# Fitting an antibody Fv to a DUF6916 protein

The surface covered by the binder lay on a DUF6916 domain-containing protein from Pseudonocardiales. It combined strands bearing hydrophobic and polar side chains with loops carrying prolines and an aspartate.

Target sequence: MSPLPERSDYKYSVGKAFTATRGKDTYQLRLVRISDVTGAIAKQRELSFMLIFDVGGASPMPDGIYTVRRFGVRTHALFMSGIGSPRSMQALMNRSV

Starting Fv: VH: EVQLVESGGGLIQPGGSLRLSCAASGLELRYYNIHWVRQAPGKGLEWVSVLQYKGSSTYADSVKGRFTISRNNSKNTLYLQMNSLRAEDTAIYYCARLNVSNTSSWGQGTLVTVSS VL: DIQMTQSPSSVSASVGDRVTITCRASQGIDIAVAWYQQKPGKAPQLLIYAAILLGSGVPPRFSGSGSGTDFTLTITSLQPEDFASYYCQQLLDTDRPTFGGGTKVEIK

All structures and binding effects described here were predicted by a model, and experiments might show otherwise. Binder residues carry the prefix H: (heavy) or L: (light), and target residues carry none. Numbering is sequential along each chain, not by antibody convention. Each design was made from the baseline, the best sequence up to that point.

## 1. H:R97Y and L:I31Y

H:Arg97 formed a salt bridge with Asp63, while L:Ile31 rested against Phe79. Replacing both with tyrosine was computed to be unfavorable, and the starting Fv remained the baseline. No reliable pose emerged, though losing the charge pair was a plausible cost.

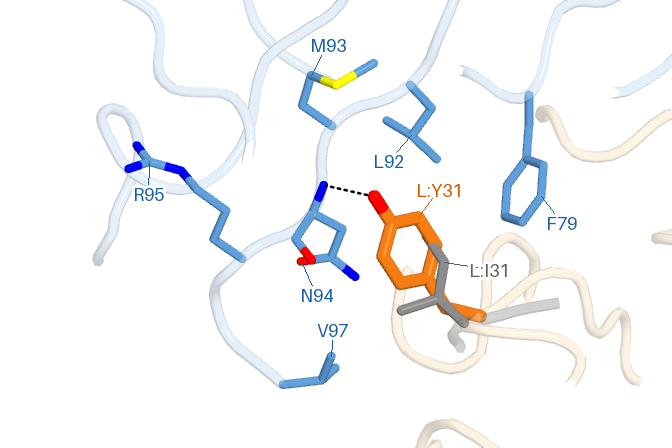
L:I31Y near Phe79, Asn94 and Arg95, with the old side chain gray, the new one orange and target residues blue. In every panel, a dashed line is a polar contact in that particular model; the description keeps to bonds found in a majority of the models.

## 2. H:S101G and L:I31N

H:Ser101 hydrogen-bonded to Ser81, and L:Ile31 contacted Phe79. This design underperformed in silico and was dropped. Its placement was uncertain, but glycine lacks the serine hydroxyl, and asparagine probably suited the aromatic ring less well.

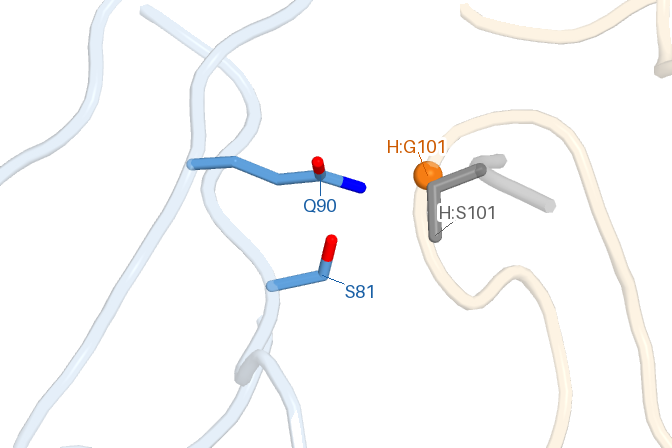
H:S101G beside Ser81 and Gln90.

## 3. H:K54F and L:Y49E

H:Lys54 paired with Asp25, while the framework residue L:Tyr49 touched Leu92 and hydrogen-bonded to the Thr38 backbone. The changes were expected to reduce affinity and were discarded. Without a dependable structure, the likely costs were a lost salt bridge and a charge placed beside leucine.

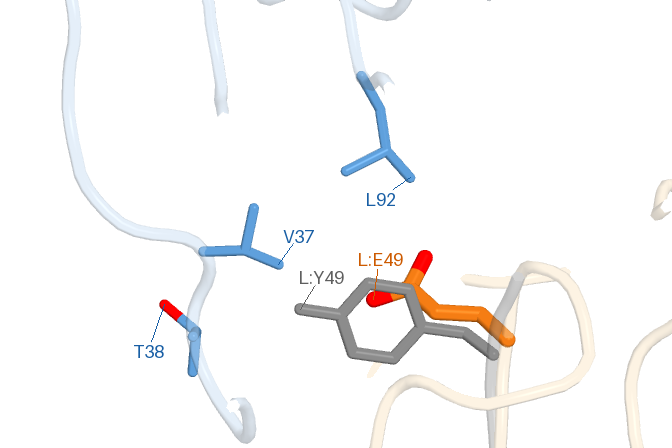
L:Y49E overlaid on the baseline pose, with Val37, Thr38 and Leu92.

## 4. H:Y31W and H:Y53L

H:Tyr31 lay against Pro60 and Pro86. H:Tyr53 touched Pro60 and Pro62 and hydrogen-bonded to Tyr27. In silico, the design roughly matched the baseline, which was retained.

In a shifted pose, H:Trp31 kept the proline contacts, whereas H:Leu53 touched only Pro62. H:Asn99 lost its bond to Asp63, and L:Tyr49 met Phe79 as L:Ile31 left it. Gains and losses may have cancelled.

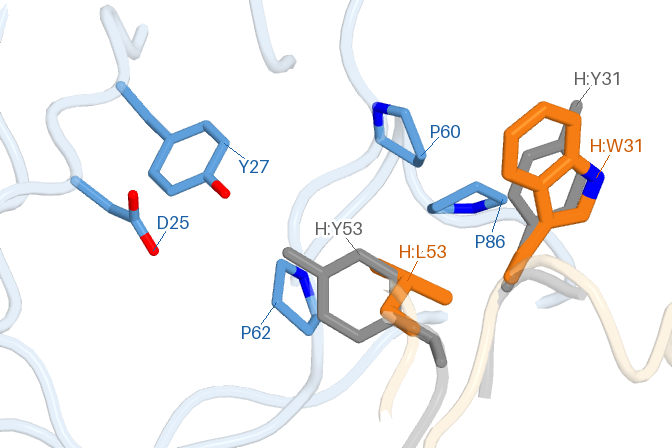
H:Y31W and H:Y53L among Tyr27, Pro60, Pro62 and Pro86.

## 5. H:Y31D and H:R97Y

The ring of H:Tyr31 covered Pro60 and Pro86, and H:Arg97 countered the charge of Asp63. Computed to be unfavorable, this pair was set aside. The binding geometry was unresolved, and losing either interaction could have been responsible.

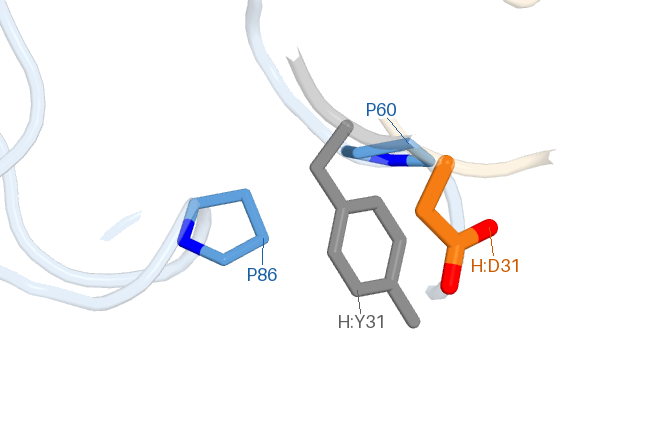
H:Y31D next to Pro60 and Pro86.

## 6. H:Y31D and L:Y49L

The same change beside the prolines was combined with replacement of L:Tyr49, the partner of Thr38 and Leu92. The design underperformed in silico, leaving the baseline in place. No trustworthy pose was found. Aspartate probably matched the nonpolar prolines poorly, and a leucine side chain could not hydrogen-bond to Thr38.

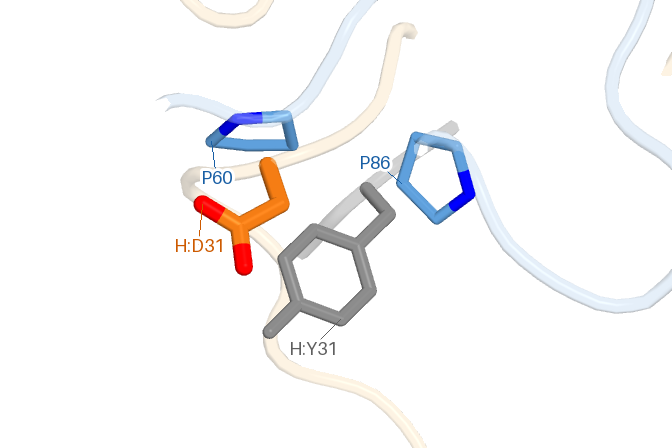
Pro60 and Pro86 with the H:Y31D change.

## 7. H:N99D and H:V100S

In CDR-H3, H:Asn99 hydrogen-bonded to Asp63 and H:Val100 leaned on Phe79. These changes were expected to reduce affinity and were not kept. The complex could not be placed with confidence, but repulsion between aspartates and lost hydrophobic contact were reasonable suspects.

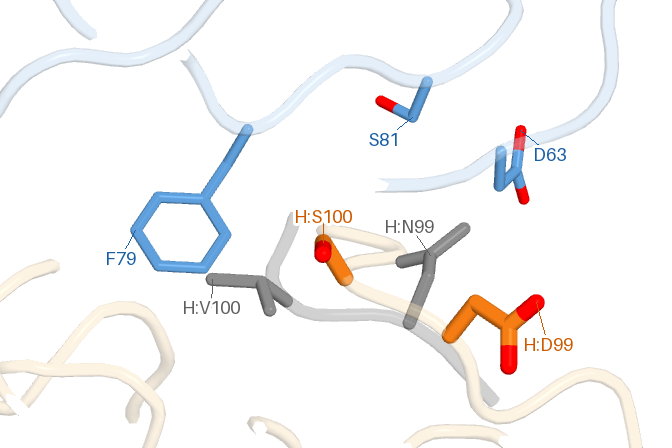
H:N99D and H:V100S laid onto the baseline pose near Asp63, Phe79 and Ser81.

## 8. H:Y53F and H:R97E

H:Tyr53 engaged Tyr27, Pro60 and Pro62, while H:Arg97 bridged to Asp63. The combination was computed to be unfavorable and was dropped. Although no firm pose was available, a negative charge facing Asp63 seemed a likelier cause than the missing hydroxyl.

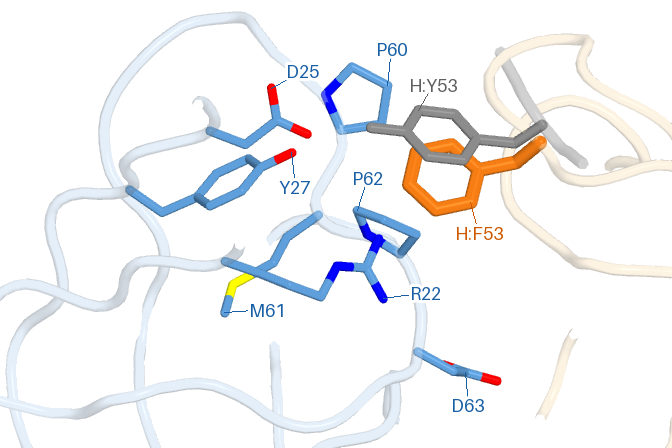
H:Y53F superimposed on the baseline pose beside Tyr27, Pro60 and Pro62.

## 9. H:Y32H and H:Y53R

H:Tyr32 only grazed Asp63 and the stretch from Gly84 to Pro86, whereas H:Tyr53 sat against Pro60 and Pro62 and bonded to Tyr27. The design underperformed in silico, so the baseline stood. Its pose was doubtful, leaving the cause unclear.

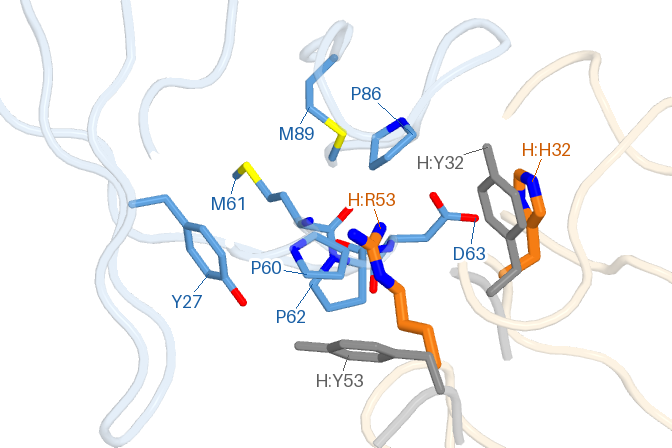
H:Y32H and H:Y53R placed on the baseline pose, with Tyr27, Pro60, Pro62, Asp63 and Pro86.

## 10. H:V100L and H:S101L

H:Val100 touched Phe79, and H:Ser101 hydrogen-bonded to Ser81. The paired leucines were expected to enhance affinity, and this design became the baseline.

H:Leu100 reached Ile65 as well as Phe79, while H:Leu101 spread across Phe79, Met80, Ser81, Gln90 and Leu92. L:Tyr49 exchanged Leu92 for Met50. Fuller coverage of these largely hydrophobic strands probably outweighed the lost hydrogen bond, although neither leucine was tested alone.

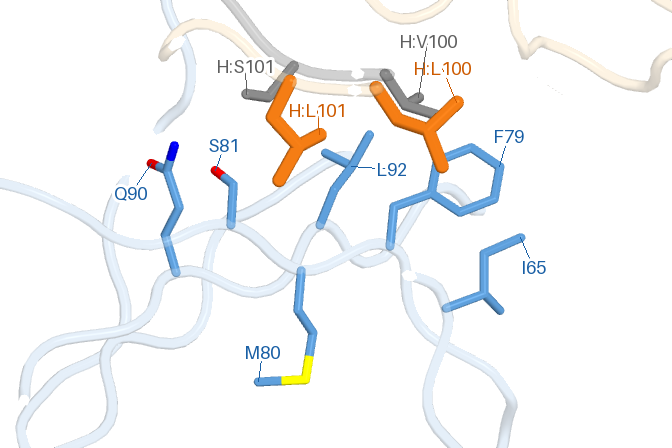
H:V100L and H:S101L with Ile65, Phe79, Ser81 and Leu92.

## 11. H:N99H and L:L54M

H:Asn99 still bonded to Asp63. L:Leu54 touched Gly39 and shared a backbone hydrogen bond with Thr38. Relative to design 10, the changes were computed to be unfavorable and were rejected.

H:His99 bonded to Asp63 and Ser81, and L:Met54 traded its position's earlier contacts for Ile41. However, H:Leu100 left Ile65, and the bonds from H:Asn102 to Gln90 and H:Thr103 to Ser81 disappeared. The bulkier histidine may have unsettled its loop.

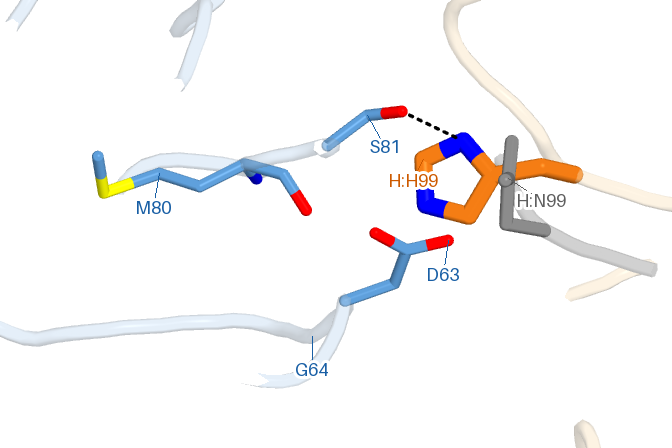
H:N99H near Asp63 and Ser81.

## 12. H:R97L and H:N99G

Both original residues engaged Asp63, H:Arg97 by a salt bridge and H:Asn99 by a hydrogen bond. Replacing them was expected to reduce affinity greatly, and design 10 remained the baseline. No convincing pose resulted. Asp63 may have been left without polar partners, and glycine may have loosened the loop.

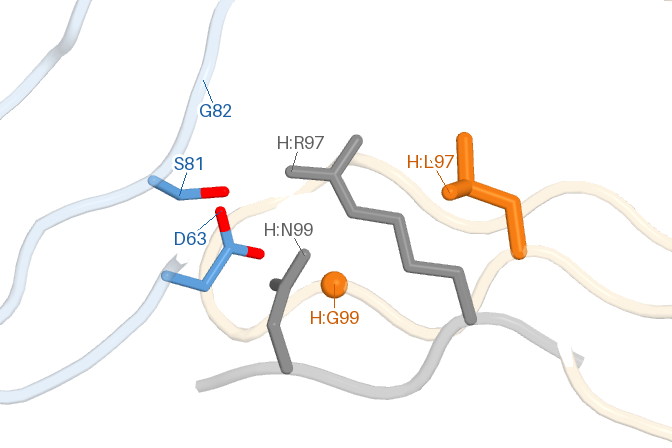
H:R97L and H:N99G beside Asp63, Ser81 and Gly82.

## 13. H:N99T and L:I52N

H:Asn99 bonded to Asp63, while L:Ile52 made only glancing contact with Gly39, Gln44 and Ser96. The design outperformed the baseline in silico, and both changes were carried forward.

H:Thr99 gave up Asp63 and settled against Ser81. L:Asn52 hydrogen-bonded to Asn94, Ser96 and, through its own backbone, Gln44, and also touched Val97. Elsewhere, H:Tyr53 regained contacts with Tyr27 and Pro60 that had lapsed. The polar network around L:Asn52 plausibly helped, but its share could not be separated from that of the threonine.

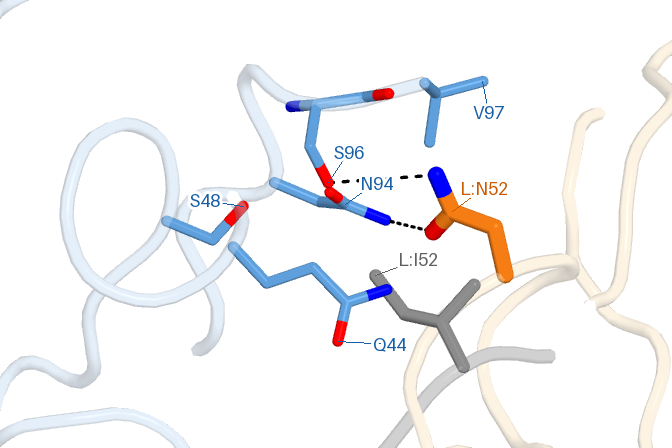
L:I52N among Gln44, Asn94, Ser96 and Val97.

## 14. H:Y32R and H:S56P

H:Tyr32 brushed Asp63, Gly82, Gly84 and Ser85, and H:Ser56 had no persistent target contact. This pair was computed to be favorable and entered the baseline.

H:Arg32 formed a salt bridge with Asp63 and hydrogen-bonded to the backbones of Met61 and Pro86. H:Tyr53 switched its bond from Tyr27 to the Pro60 backbone, and H:Glu28 met Pro86. Arginine's reach and charge offered a likely explanation, although H:Pro56, still without steady contact, might have acted through loop shape.

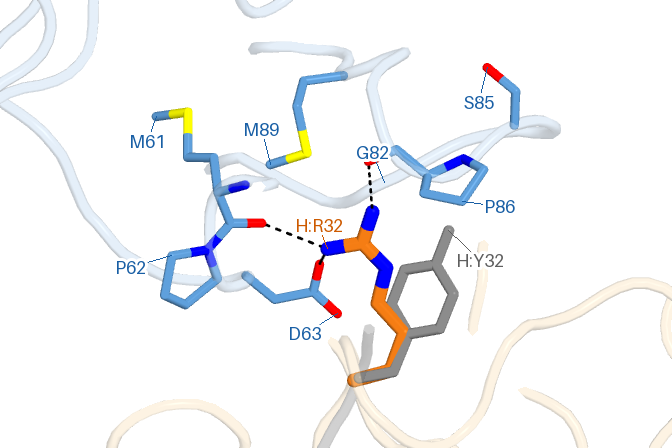
H:Y32R with Met61, Asp63 and Pro86.

## 15. H:R32K and H:L101W

H:Arg32 held Asp63 and nearby backbone, while H:Leu101 covered the strands around Phe79 and Leu92. The design underperformed by a wide margin in silico and was discarded. Its pose was unreliable. Tryptophan may have been too large, and lysine, despite its charge, may not have reproduced arginine's hydrogen bonds.

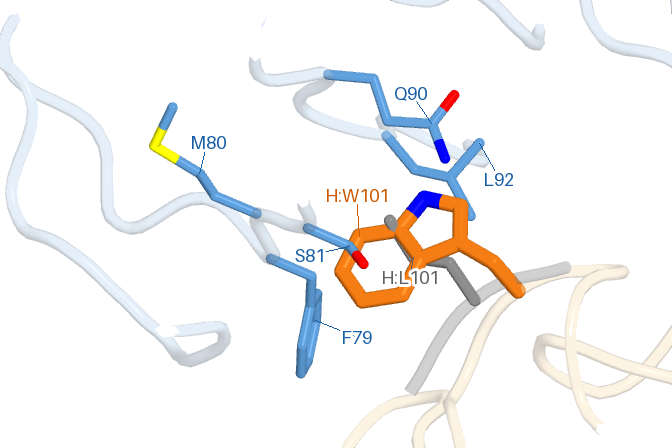
H:L101W near Phe79, Ser81, Gln90 and Leu92.

## 16. H:L101G and H:T103L

H:Leu101 occupied the same strand patch, and H:Thr103 hydrogen-bonded to Ser81. The changes were computed to be strongly unfavorable and were not adopted.

H:Gly101 scarcely reached Phe79 and Leu92, and H:Leu103 lay against Gln90 without the Ser81 bond. H:Tyr53 also lost Pro60. New bonds to Thr38 from H:Asn102 and L:Tyr49 apparently failed to offset the vacated patch.

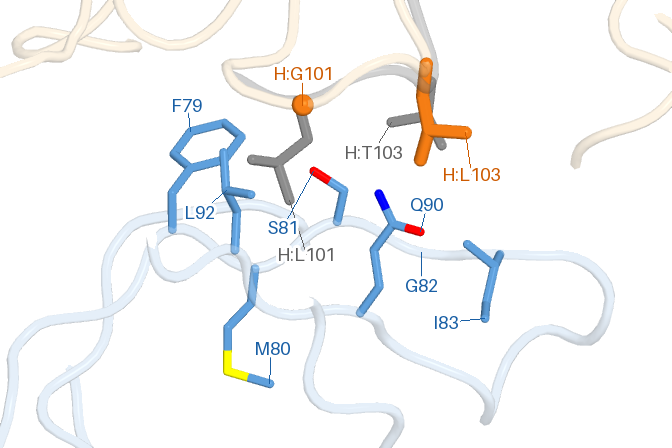
H:L101G and H:T103L with Phe79, Ser81, Gln90 and Leu92.

## The resulting design

Design 14 was the best overall and far outperformed the starting Fv in silico, with a confidently predicted interface. It carried H:Y32R, H:S56P, H:N99T, H:V100L, H:S101L and L:I52N.

Final Fv: VH: EVQLVESGGGLIQPGGSLRLSCAASGLELRYRNIHWVRQAPGKGLEWVSVLQYKGPSTYADSVKGRFTISRNNSKNTLYLQMNSLRAEDTAIYYCARLTLLNTSSWGQGTLVTVSS VL: DIQMTQSPSSVSASVGDRVTITCRASQGIDIAVAWYQQKPGKAPQLLIYAANLLGSGVPPRFSGSGSGTDFTLTITSLQPEDFASYYCQQLLDTDRPTFGGGTKVEIK

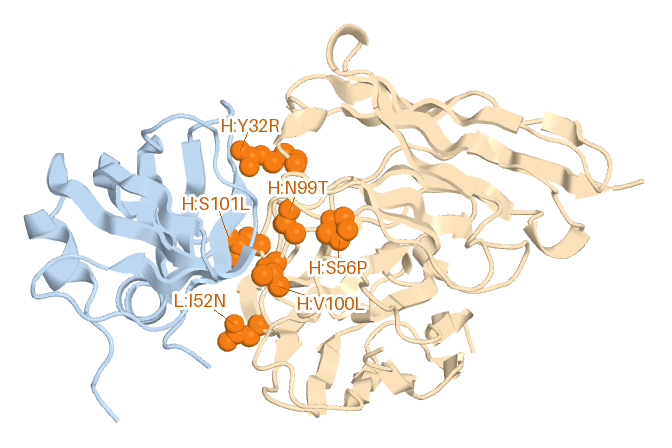
The final complex, with the target pale blue, the binder pale orange and side chains differing from the start as orange spheres.

## What the target wanted from a binder

Because changes came in pairs, preferences at single positions remained inferences. On the strands around Ile65, Phe79 and Leu92, the predictions favored medium-sized aliphatic side chains, H:Leu100 and H:Leu101, flanked by L:Ile31, L:Tyr49 and L:Leu53. At Asp63 they favored positive charge with hydrogen-bonding reach, supplied by H:Arg32 and H:Arg97, while compact H:Thr99 served without bonding to that aspartate.

The prolines were best covered by aromatic H:Tyr31 and H:Tyr53, though H:Trp31 with H:Leu53 was tolerated. The polar edge at Asn94 and Ser96 suited the amide of L:Asn52.

The predictions disfavored designs that replaced H:Arg97, put acids near Asp63 or the prolines, made the Phe79 contacts polar, or exchanged H:Leu101 for something as small as glycine or as large as tryptophan.